# Side-chain replacements in a nanobody against a DUF2829 protein

The target is a DUF2829 domain-containing protein from Lapidilactobacillus.

Target sequence: MLINDQQVISIQIIKIINAKKIKCLTENGHIINLHITSAEKKDPLFWWSLIKIYTAQLWIPIAKQTKTLLATDWLASPEPV

Starting nanobody, numbered sequentially along the chain: QVQLQESGGGLVQAGGSLRLSCAASGIIVRDNLAAWYRQTPGKQRERIAIINLGGQAFYVDSVKGRFTISRDDAKNTMYLQMNSLIPEDTAVYYCNLMEPFSTSDNDFWGRGTQVTVSS

A model of the two together, with the target as the first chain:
């Protein structure tokens, strides 16, 4: 099964200003804001994982159109996935 | 106290090349995300190239294969090599440094340098 479709883009978190303003670099050179869902905002394990990815400057895939994390497990990488 | 100074702009014929430089003081280029933006009159400034902390470079589609961003850590300077220039590349070019791991929404900007590509 290929995960490479046009609705997925890799991002790297650059700064977390607050829960509504999380600046990310995309593999295409754009700076975007990552959208955190209501369920994610309430989940301390989500924030723990995101902070680890952020401090390690790893890349993760997101849904391009909604700018939300995928429902599947995150595949963090030192390079765009 | 932080200063970014672009140089290397000018008039060039289509198909030509230019190398832009951005010298930084009061801030360390290698410790920041380093980017080039450009702006044409009446339009929003757009980021066209960026280097992250790991030294990985990323480009928008319109400049991929033609432009190369780089940095020289010893000179605390970043560069944009611009090849195969076309009239659509005419713009004011700005260097930019974005601090990672910061709660500030402010970047550091240069004053800009004009690039004009004639047909």
């Amino acid at each position: 099964m290929l995960i490479n479709d046009q609705q997925v883009i890799s991002i790297q978190i650059i700064k977390i200003i607050n829960a509504k303003k999380i600046k990310c670099l995309t593999e295409n050179g754009h700076i975007i804001n990552l959208h955190i869902t209501s369920a994610e905002k309430k989940d301390p394990l989500f924030w723990w994982s995101l902070i680890k990815i952020y401090t390690a400057q790893l890349w993760i895939p997101i849904a391009k159109q909604t700018k939300t994390l995928l429902a599947t497990d995150w595949l963090a990488s030192p390079e765009p996935v | 106290q932080v200063q970014l100074q672009e140089s290397g702009g000018g008039l060039v014929q289509a198909g030509g090349s230019l190398r832009l430089s951005c010298a930084a003081s009061g801030i360390i280029v290698r410790d920041n995300l380093a980017a080039w933006y450009r702006q044409t009159p009446g339009k929003q400034r757009e980021r066209i190239a960026i280097i992250n902390l790991g030294g990985q470079a990323f480009y928008v589609d319109s400049v991929k294969g033609r432009f190369t961003i780089s940095r020289d850590d010893a000179k605390n300077t970043m560069y944009l090599q611009m090849n195969s220039l076309i009239p659509e590349d005419t713009a004011v070019y700005y260097c930019n440094l974005m601090e990672p791991f910061s709660t500030s929404d402010n970047d550091f900007w240069g004053r800009g340098t004009q690039v004009t590509v004639s047909s």

All structures and outcomes here are computed predictions, untested by experiment.

## CDR3 and the flanking CDR2

Problem 1. Binder N52 hydrogen-bonds to target Q12, while binder F101 pairs its backbone with target I14 and rests against Y54, T55 and Q57. What is the predicted binding outcome of N52->K/F101->V?

Solution. A large reduction, so the starting design remains the baseline. No reliable pose emerges. Losing either the hydrogen bond or the aromatic ring could be responsible.

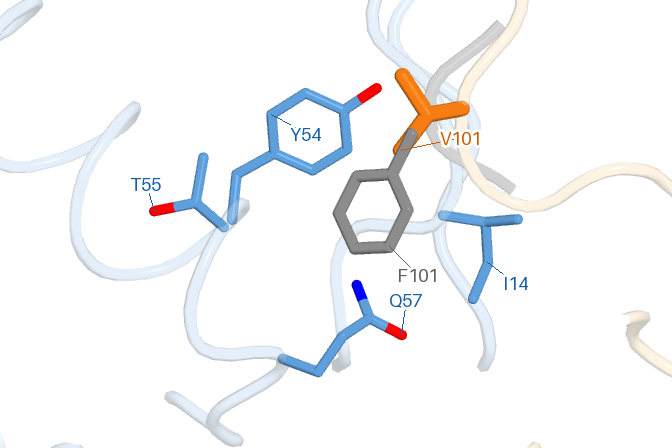
F101->V laid onto the baseline pose, with the old side chain gray, the new one orange, and target I14, Y54, T55 and Q57 blue. In every panel, a dashed line is a polar contact in that particular model; the text goes by what most predictions agree on, which may be fewer bonds.

Problem 2. Binder E99 makes a backbone hydrogen bond to target K15, and binder T103 grazes target I16 and I17. Does E99->L/T103->L sacrifice binding strength?

Solution. Yes, predicted strength falls sharply, and the baseline stays. The variant cannot be placed with confidence. Two extra hydrophobic side chains may change how CDR3 folds.

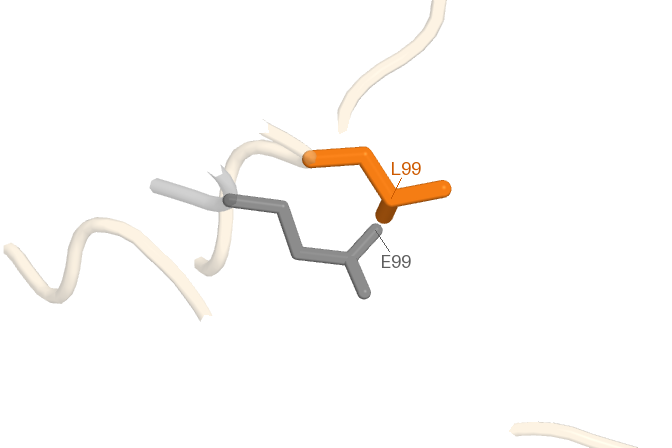
E99->L, with no target residue near enough to draw.

Problem 3. Binder P100 brushes target I14, while binder D105 lies against target I17 and forms salt bridges with K21 and K23. Does P100->L/D105->R strengthen the binder's hold?

Solution. No, predicted binding gets much weaker, and the pair is dropped. The pose is uncertain. Arginine facing two lysines suggests charge repulsion, though the leucine may also contribute.

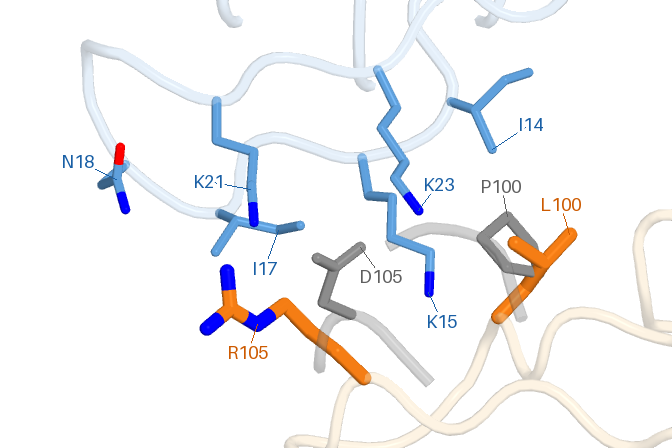
P100->L/D105->R laid onto the baseline pose, near target I14, I17, K21 and K23.

Problem 4. Binder F58 sits against target L25, E27, G29 and W59, and binder M98 against target I14 and K15. With F58->V/M98->D, would the binder hold on more firmly?

Solution. No, far less firmly in the prediction, so the baseline stands. No dependable complex appears. Valine probably covers too little of the ring's patch, and aspartate may be costly to bury beside target I14.

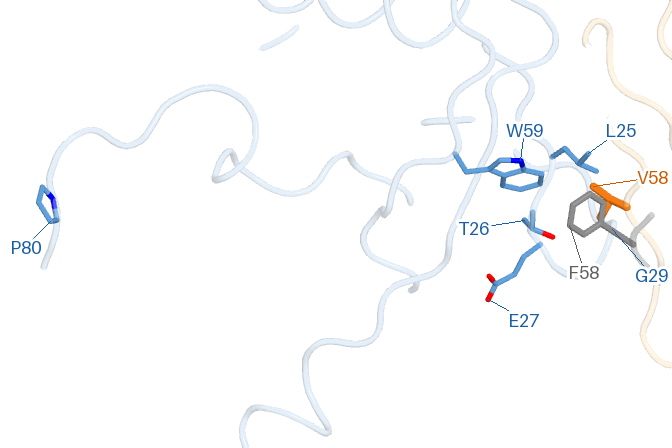
F58->V among target L25, E27, G29 and W59.

Problem 5. Binder S104 makes a backbone hydrogen bond to target K15. What is the computed effect of S104->I on binding?

Solution. A reduction, and serine stays. With no trustworthy pose, the contacts offer no explanation, but this part of the loop may prefer a small polar residue.

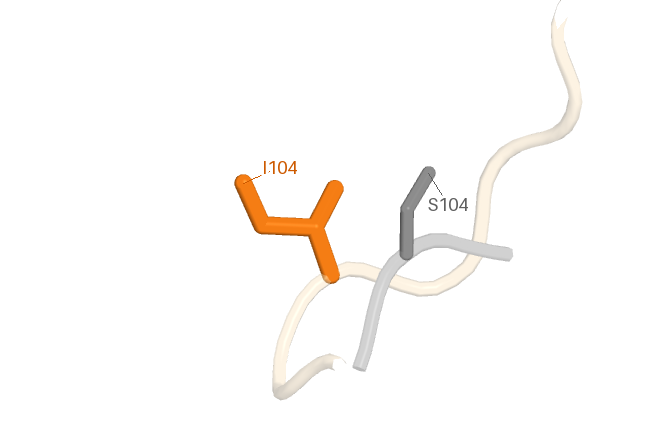
S104->I, with no target residue within drawing range.

Problem 6. Binder F58 contacts target L25, E27, G29 and W59. Does F58->Y cost binding strength?

Solution. Yes, a great deal of predicted strength is lost, and phenylalanine stays. The variant has no convincing placement. Tyrosine adds only a hydroxyl, so the site may lack the room or a hydrogen-bond partner for it.

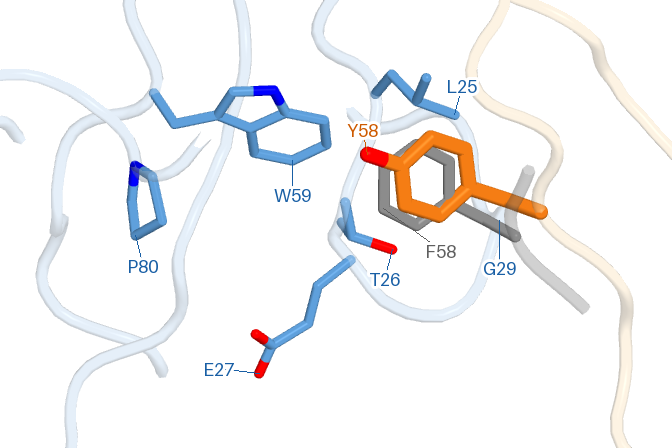
F58->Y beside target L25, E27, G29 and W59.

Problem 7. Binder M98 leans on target I14 and K15, while binder P100 only just reaches that same I14. Does M98->I/P100->M tighten the binder's grip?

Solution. Yes, predicted binding strengthens, and this becomes the baseline. Binder I98 lightly touches target I14, K15 and I31, while M100 settles onto target I14. Binder Q56 also gains packing against target W59. Methionine's longer hydrophobic reach may help, but this round cannot separate the two replacements.

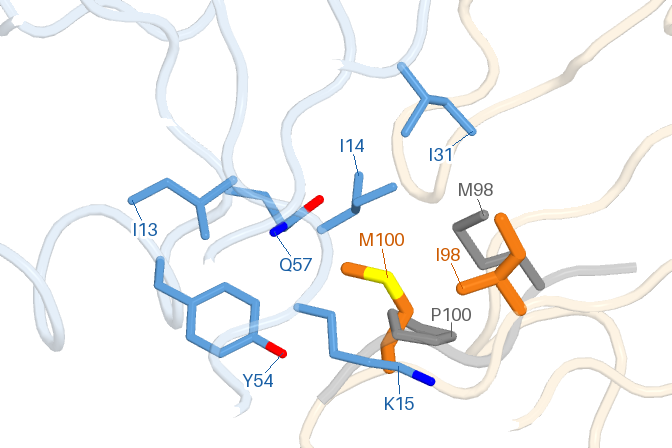
M98->I/P100->M with target I14, K15, I31 and Y54.

Problem 8. Binder L53 skims target Q57. Binder F101 now rests on target Y54 and makes a backbone hydrogen bond to it. Would L53->A/F101->E give a firmer hold?

Solution. No, the modelled hold is far weaker, and the baseline is unchanged. No clear pose is found. A charged carboxylate is probably a poor substitute for a ring against target Y54, although the alanine could share the blame.

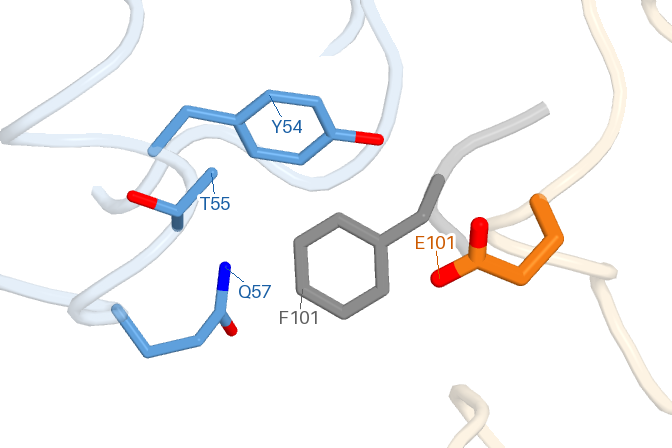
F101->E laid onto the baseline pose, by target Y54, T55 and Q57.

Problem 9. Binder S104 still has its backbone hydrogen bond to target K15. What does S104->P do to predicted binding?

Solution. It reduces it, so serine is kept. The backbone bond survives, and binder S102 adds a hydrogen bond to target K15, so the contacts do not explain the loss. Proline may restrict the loop unfavorably.

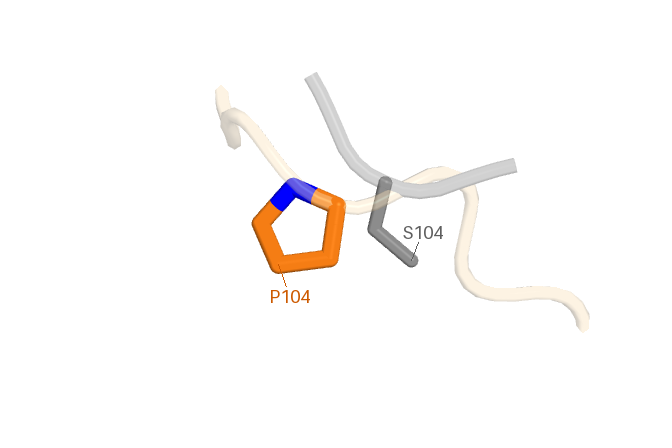
S104->P, with no target residue close enough to show.

## The target strands around I14 and L25

Problem 10. Binder I50, in CDR2, lies against target L25. Does I50->L sacrifice binding strength?

Solution. No, predicted strength improves, and L50 joins the baseline. It meets the same target L25. Leucine matches isoleucine in size but branches farther from the backbone, which may fit this hydrophobic surface better.

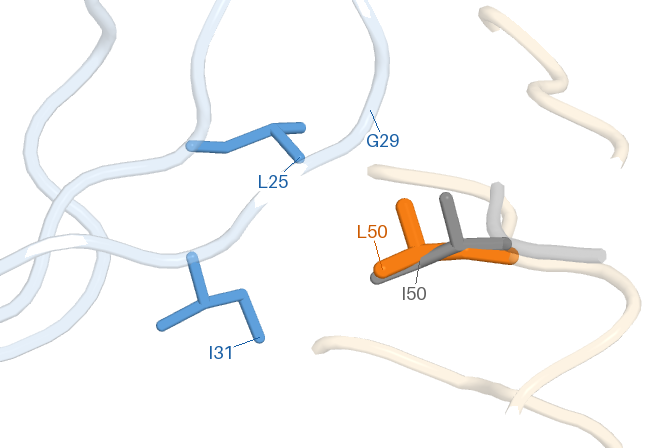
I50->L near target L25, G29 and I31.

Problem 11. Binder L33, in CDR1, rests on target I14. Does L33->V strengthen the hold on the target?

Solution. Yes, computed binding strengthens, and V33 is carried forward. It keeps the contact while CDR3 adjusts: binder M100 gains packing against target Y54, binder D107 takes over from D105 in the salt bridge to target K23, and binder N106 loses a backbone hydrogen bond to target K15. The smaller side chain may give the loop room to settle.

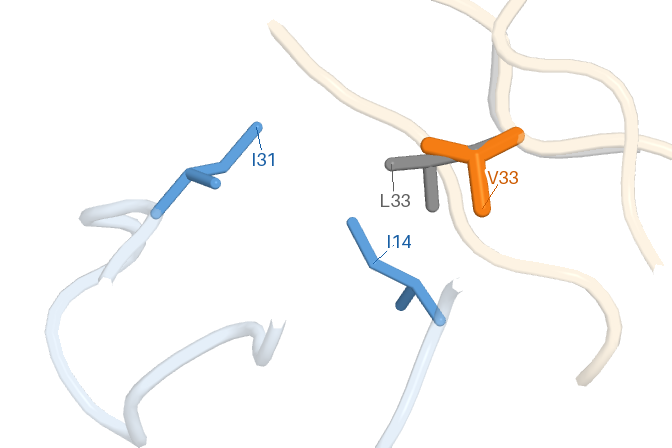
L33->V beside target I14 and I31.

## The target helix at Y54 and neighboring surfaces

Problem 12. Binder F101 lies against target Y54 and T55, with a backbone hydrogen bond to the former. Binder T103 grazes target I16 and I17. With F101->I/T103->S, would the binder hold more firmly?

Solution. No, it is predicted to hold far less firmly, and neither replacement is kept. Binder S103 retains the light touch, but I101 has no stable contact. New bonds from binder M100 to target Y54, and from binder N106 and D107 to target K15, do not compensate. The missing ring is the likelier cause.

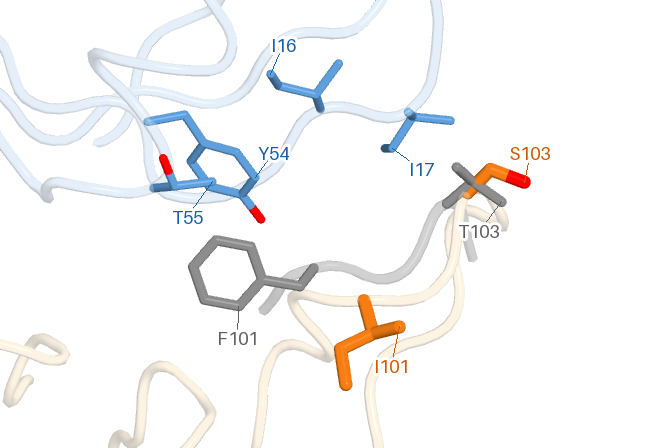
F101->I/T103->S with target I16, I17, Y54 and T55.

Problem 13. Back on the strands, binder L50 contacts target L25. What is the predicted binding outcome of L50->Q?

Solution. A large reduction, so leucine stays. No reliable pose remains. A polar amide probably gives up water here without finding a partner, a cost that isoleucine and leucine avoid.

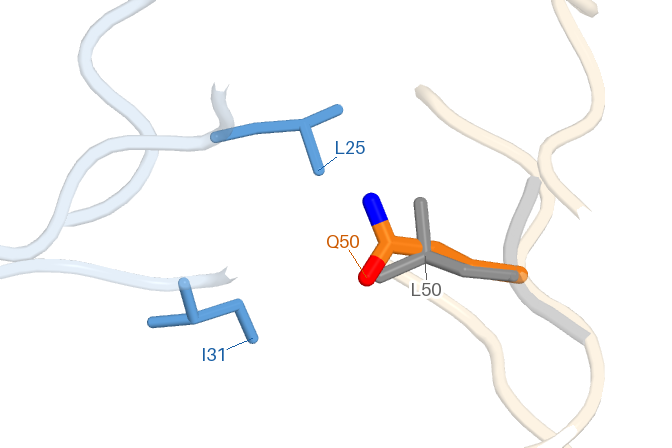
L50->Q laid onto the baseline pose, near target L25 and I31.

Problem 14. Binder M100 spans target I14 and Y54, and binder F101 engages target Y54 and T55. Does M100->P/F101->Y give up binding strength?

Solution. Yes, expected strength drops steeply, and the baseline holds. Binder P100 makes a backbone hydrogen bond to target Y54 but lacks methionine's packing. Binder Y101 still rests on target Y54, without the backbone bond or the T55 contact. Thinner packing across both positions may explain the drop.

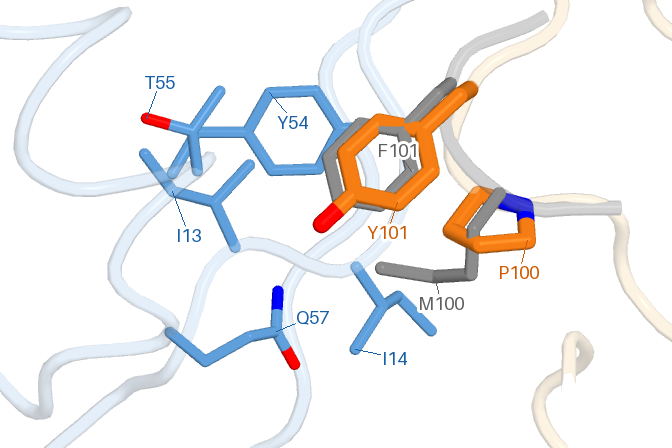
M100->P/F101->Y with target I14, Y54, T55 and Q57.

Problem 15. Binder F101 sits on target Y54 and T55, and binder D107 forms a salt bridge with target K23. Does F101->L/D107->E strengthen binding?

Solution. No, modelled binding gets much weaker, and the pair is discarded. Binder E107 preserves the salt bridge, while L101 hardly reaches target Y54. This suggests that hydrophobicity alone is not enough at 101, though the longer acid may carry its own cost.

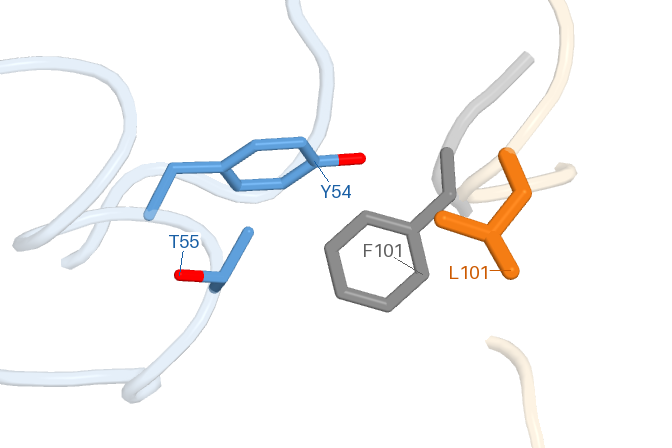
F101->L beside target Y54 and T55.

Problem 16. Binder N32, in CDR1, has no lasting target contact, while binder M100 lies across target I14 and Y54. Would N32->S/M100->P make the grip firmer?

Solution. No, the predicted grip is far looser, so the baseline remains. Binder S32 also lacks a steady contact, and P100 only brushes the two target residues, although binder N106 regains its backbone bond to target K15. Lost methionine packing is a plausible cause, but an indirect effect of the serine cannot be excluded.

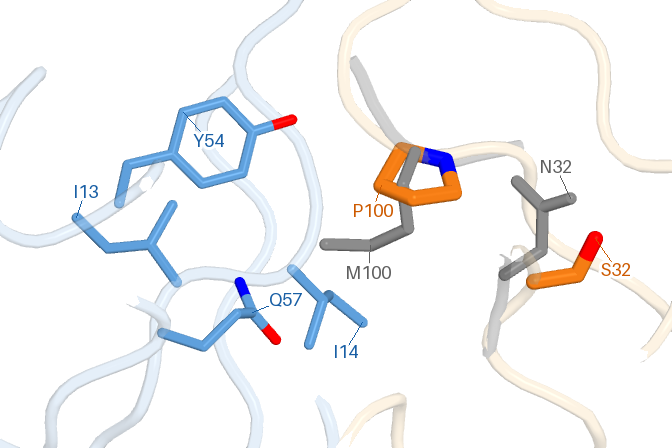
N32->S/M100->P with target I13, I14, Y54 and Q57.

## Around target Q57 and W59

Problem 17. In CDR2, binder L53 leans on target Q57, and binder Q56 hydrogen-bonds to target W59. What is the computed binding outcome of L53->R/Q56->R?

Solution. An improvement, and both arginines enter the baseline. Binder R53 lightly touches target T55 and Q57, R56 grazes target E27 and W59, and binder M100 gains packing against target Q57. Such faint arginine contacts explain little, though attraction to the acidic target E27 and E79 might contribute.

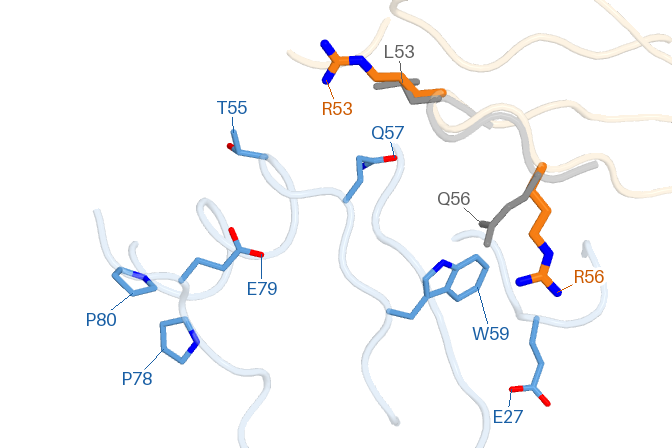
L53->R/Q56->R near target E27, T55, Q57, W59 and E79.

Problem 18. Binder M100 contacts target I14, Y54 and Q57, while binder S102 skims target K15 and I16. Does M100->F/S102->G sacrifice binding strength?

Solution. Yes, predicted strength falls, and the baseline is retained. Binder F100 meets target Y54 and Q57, with a backbone hydrogen bond to Y54, but gives up packing against I14. Binder G102 gains a backbone bond to target K15, while F101 loses both its bond and its packing with target Y54. The new ring may displace its neighbor, or glycine may loosen the loop.

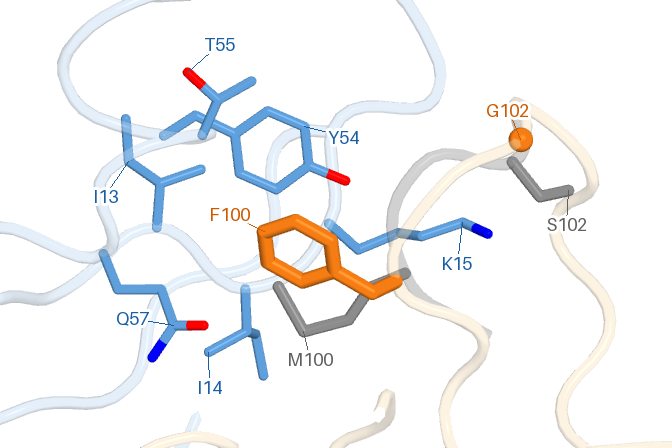
M100->F/S102->G with target I14, K15, Y54 and Q57.

## The whole interface

The best design comes from round 17 and carries L33->V/I50->L/L53->R/Q56->R/M98->I/P100->M. Its modelled interface is confident, and it is predicted to bind far better than the start.

Final nanobody: QVQLQESGGGLVQAGGSLRLSCAASGIIVRDNVAAWYRQTPGKQRERIALINRGGRAFYVDSVKGRFTISRDDAKNTMYLQMNSLIPEDTAVYYCNLIEMFSTSDNDFWGRGTQVTVSS

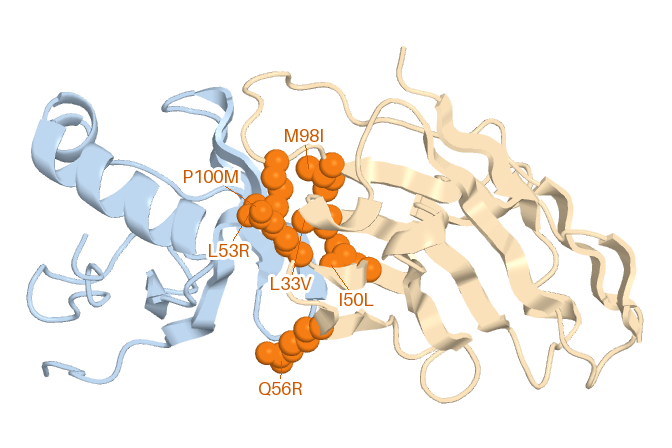
The final complex, with the target pale blue, the binder pale orange and side chains that differ from the start as orange spheres.

The predictions favor closely fitted hydrophobic side chains against the target's strands: binder V33 on target I14, L50 on target L25 and I31, and F58 on the patch around target L25 and W59. Single replacements support each choice. In CDR3 they favor I98 against target K15, a flexible M100 across target I14, Y54 and Q57, and the F101 ring on target Y54 and T55. That evidence comes only from paired replacements, as does the case for arginines at binder 53 and 56.

Polar contacts complete the modelled interface. Binder R47 hydrogen-bonds to the backbone of target G29, and binder N52 to target Q12. Binder E99 and S104 make backbone bonds to target K15, and the acids D105 and D107 pair with target K21 and K23.

On the binder, the predictions disfavor glutamine at 50, tyrosine at 58, and isoleucine or proline at 104. With less certainty about the individual cause, they also argue against shrinking F58, replacing F101 or M100, placing an acid at 98, or reversing the charge at 105.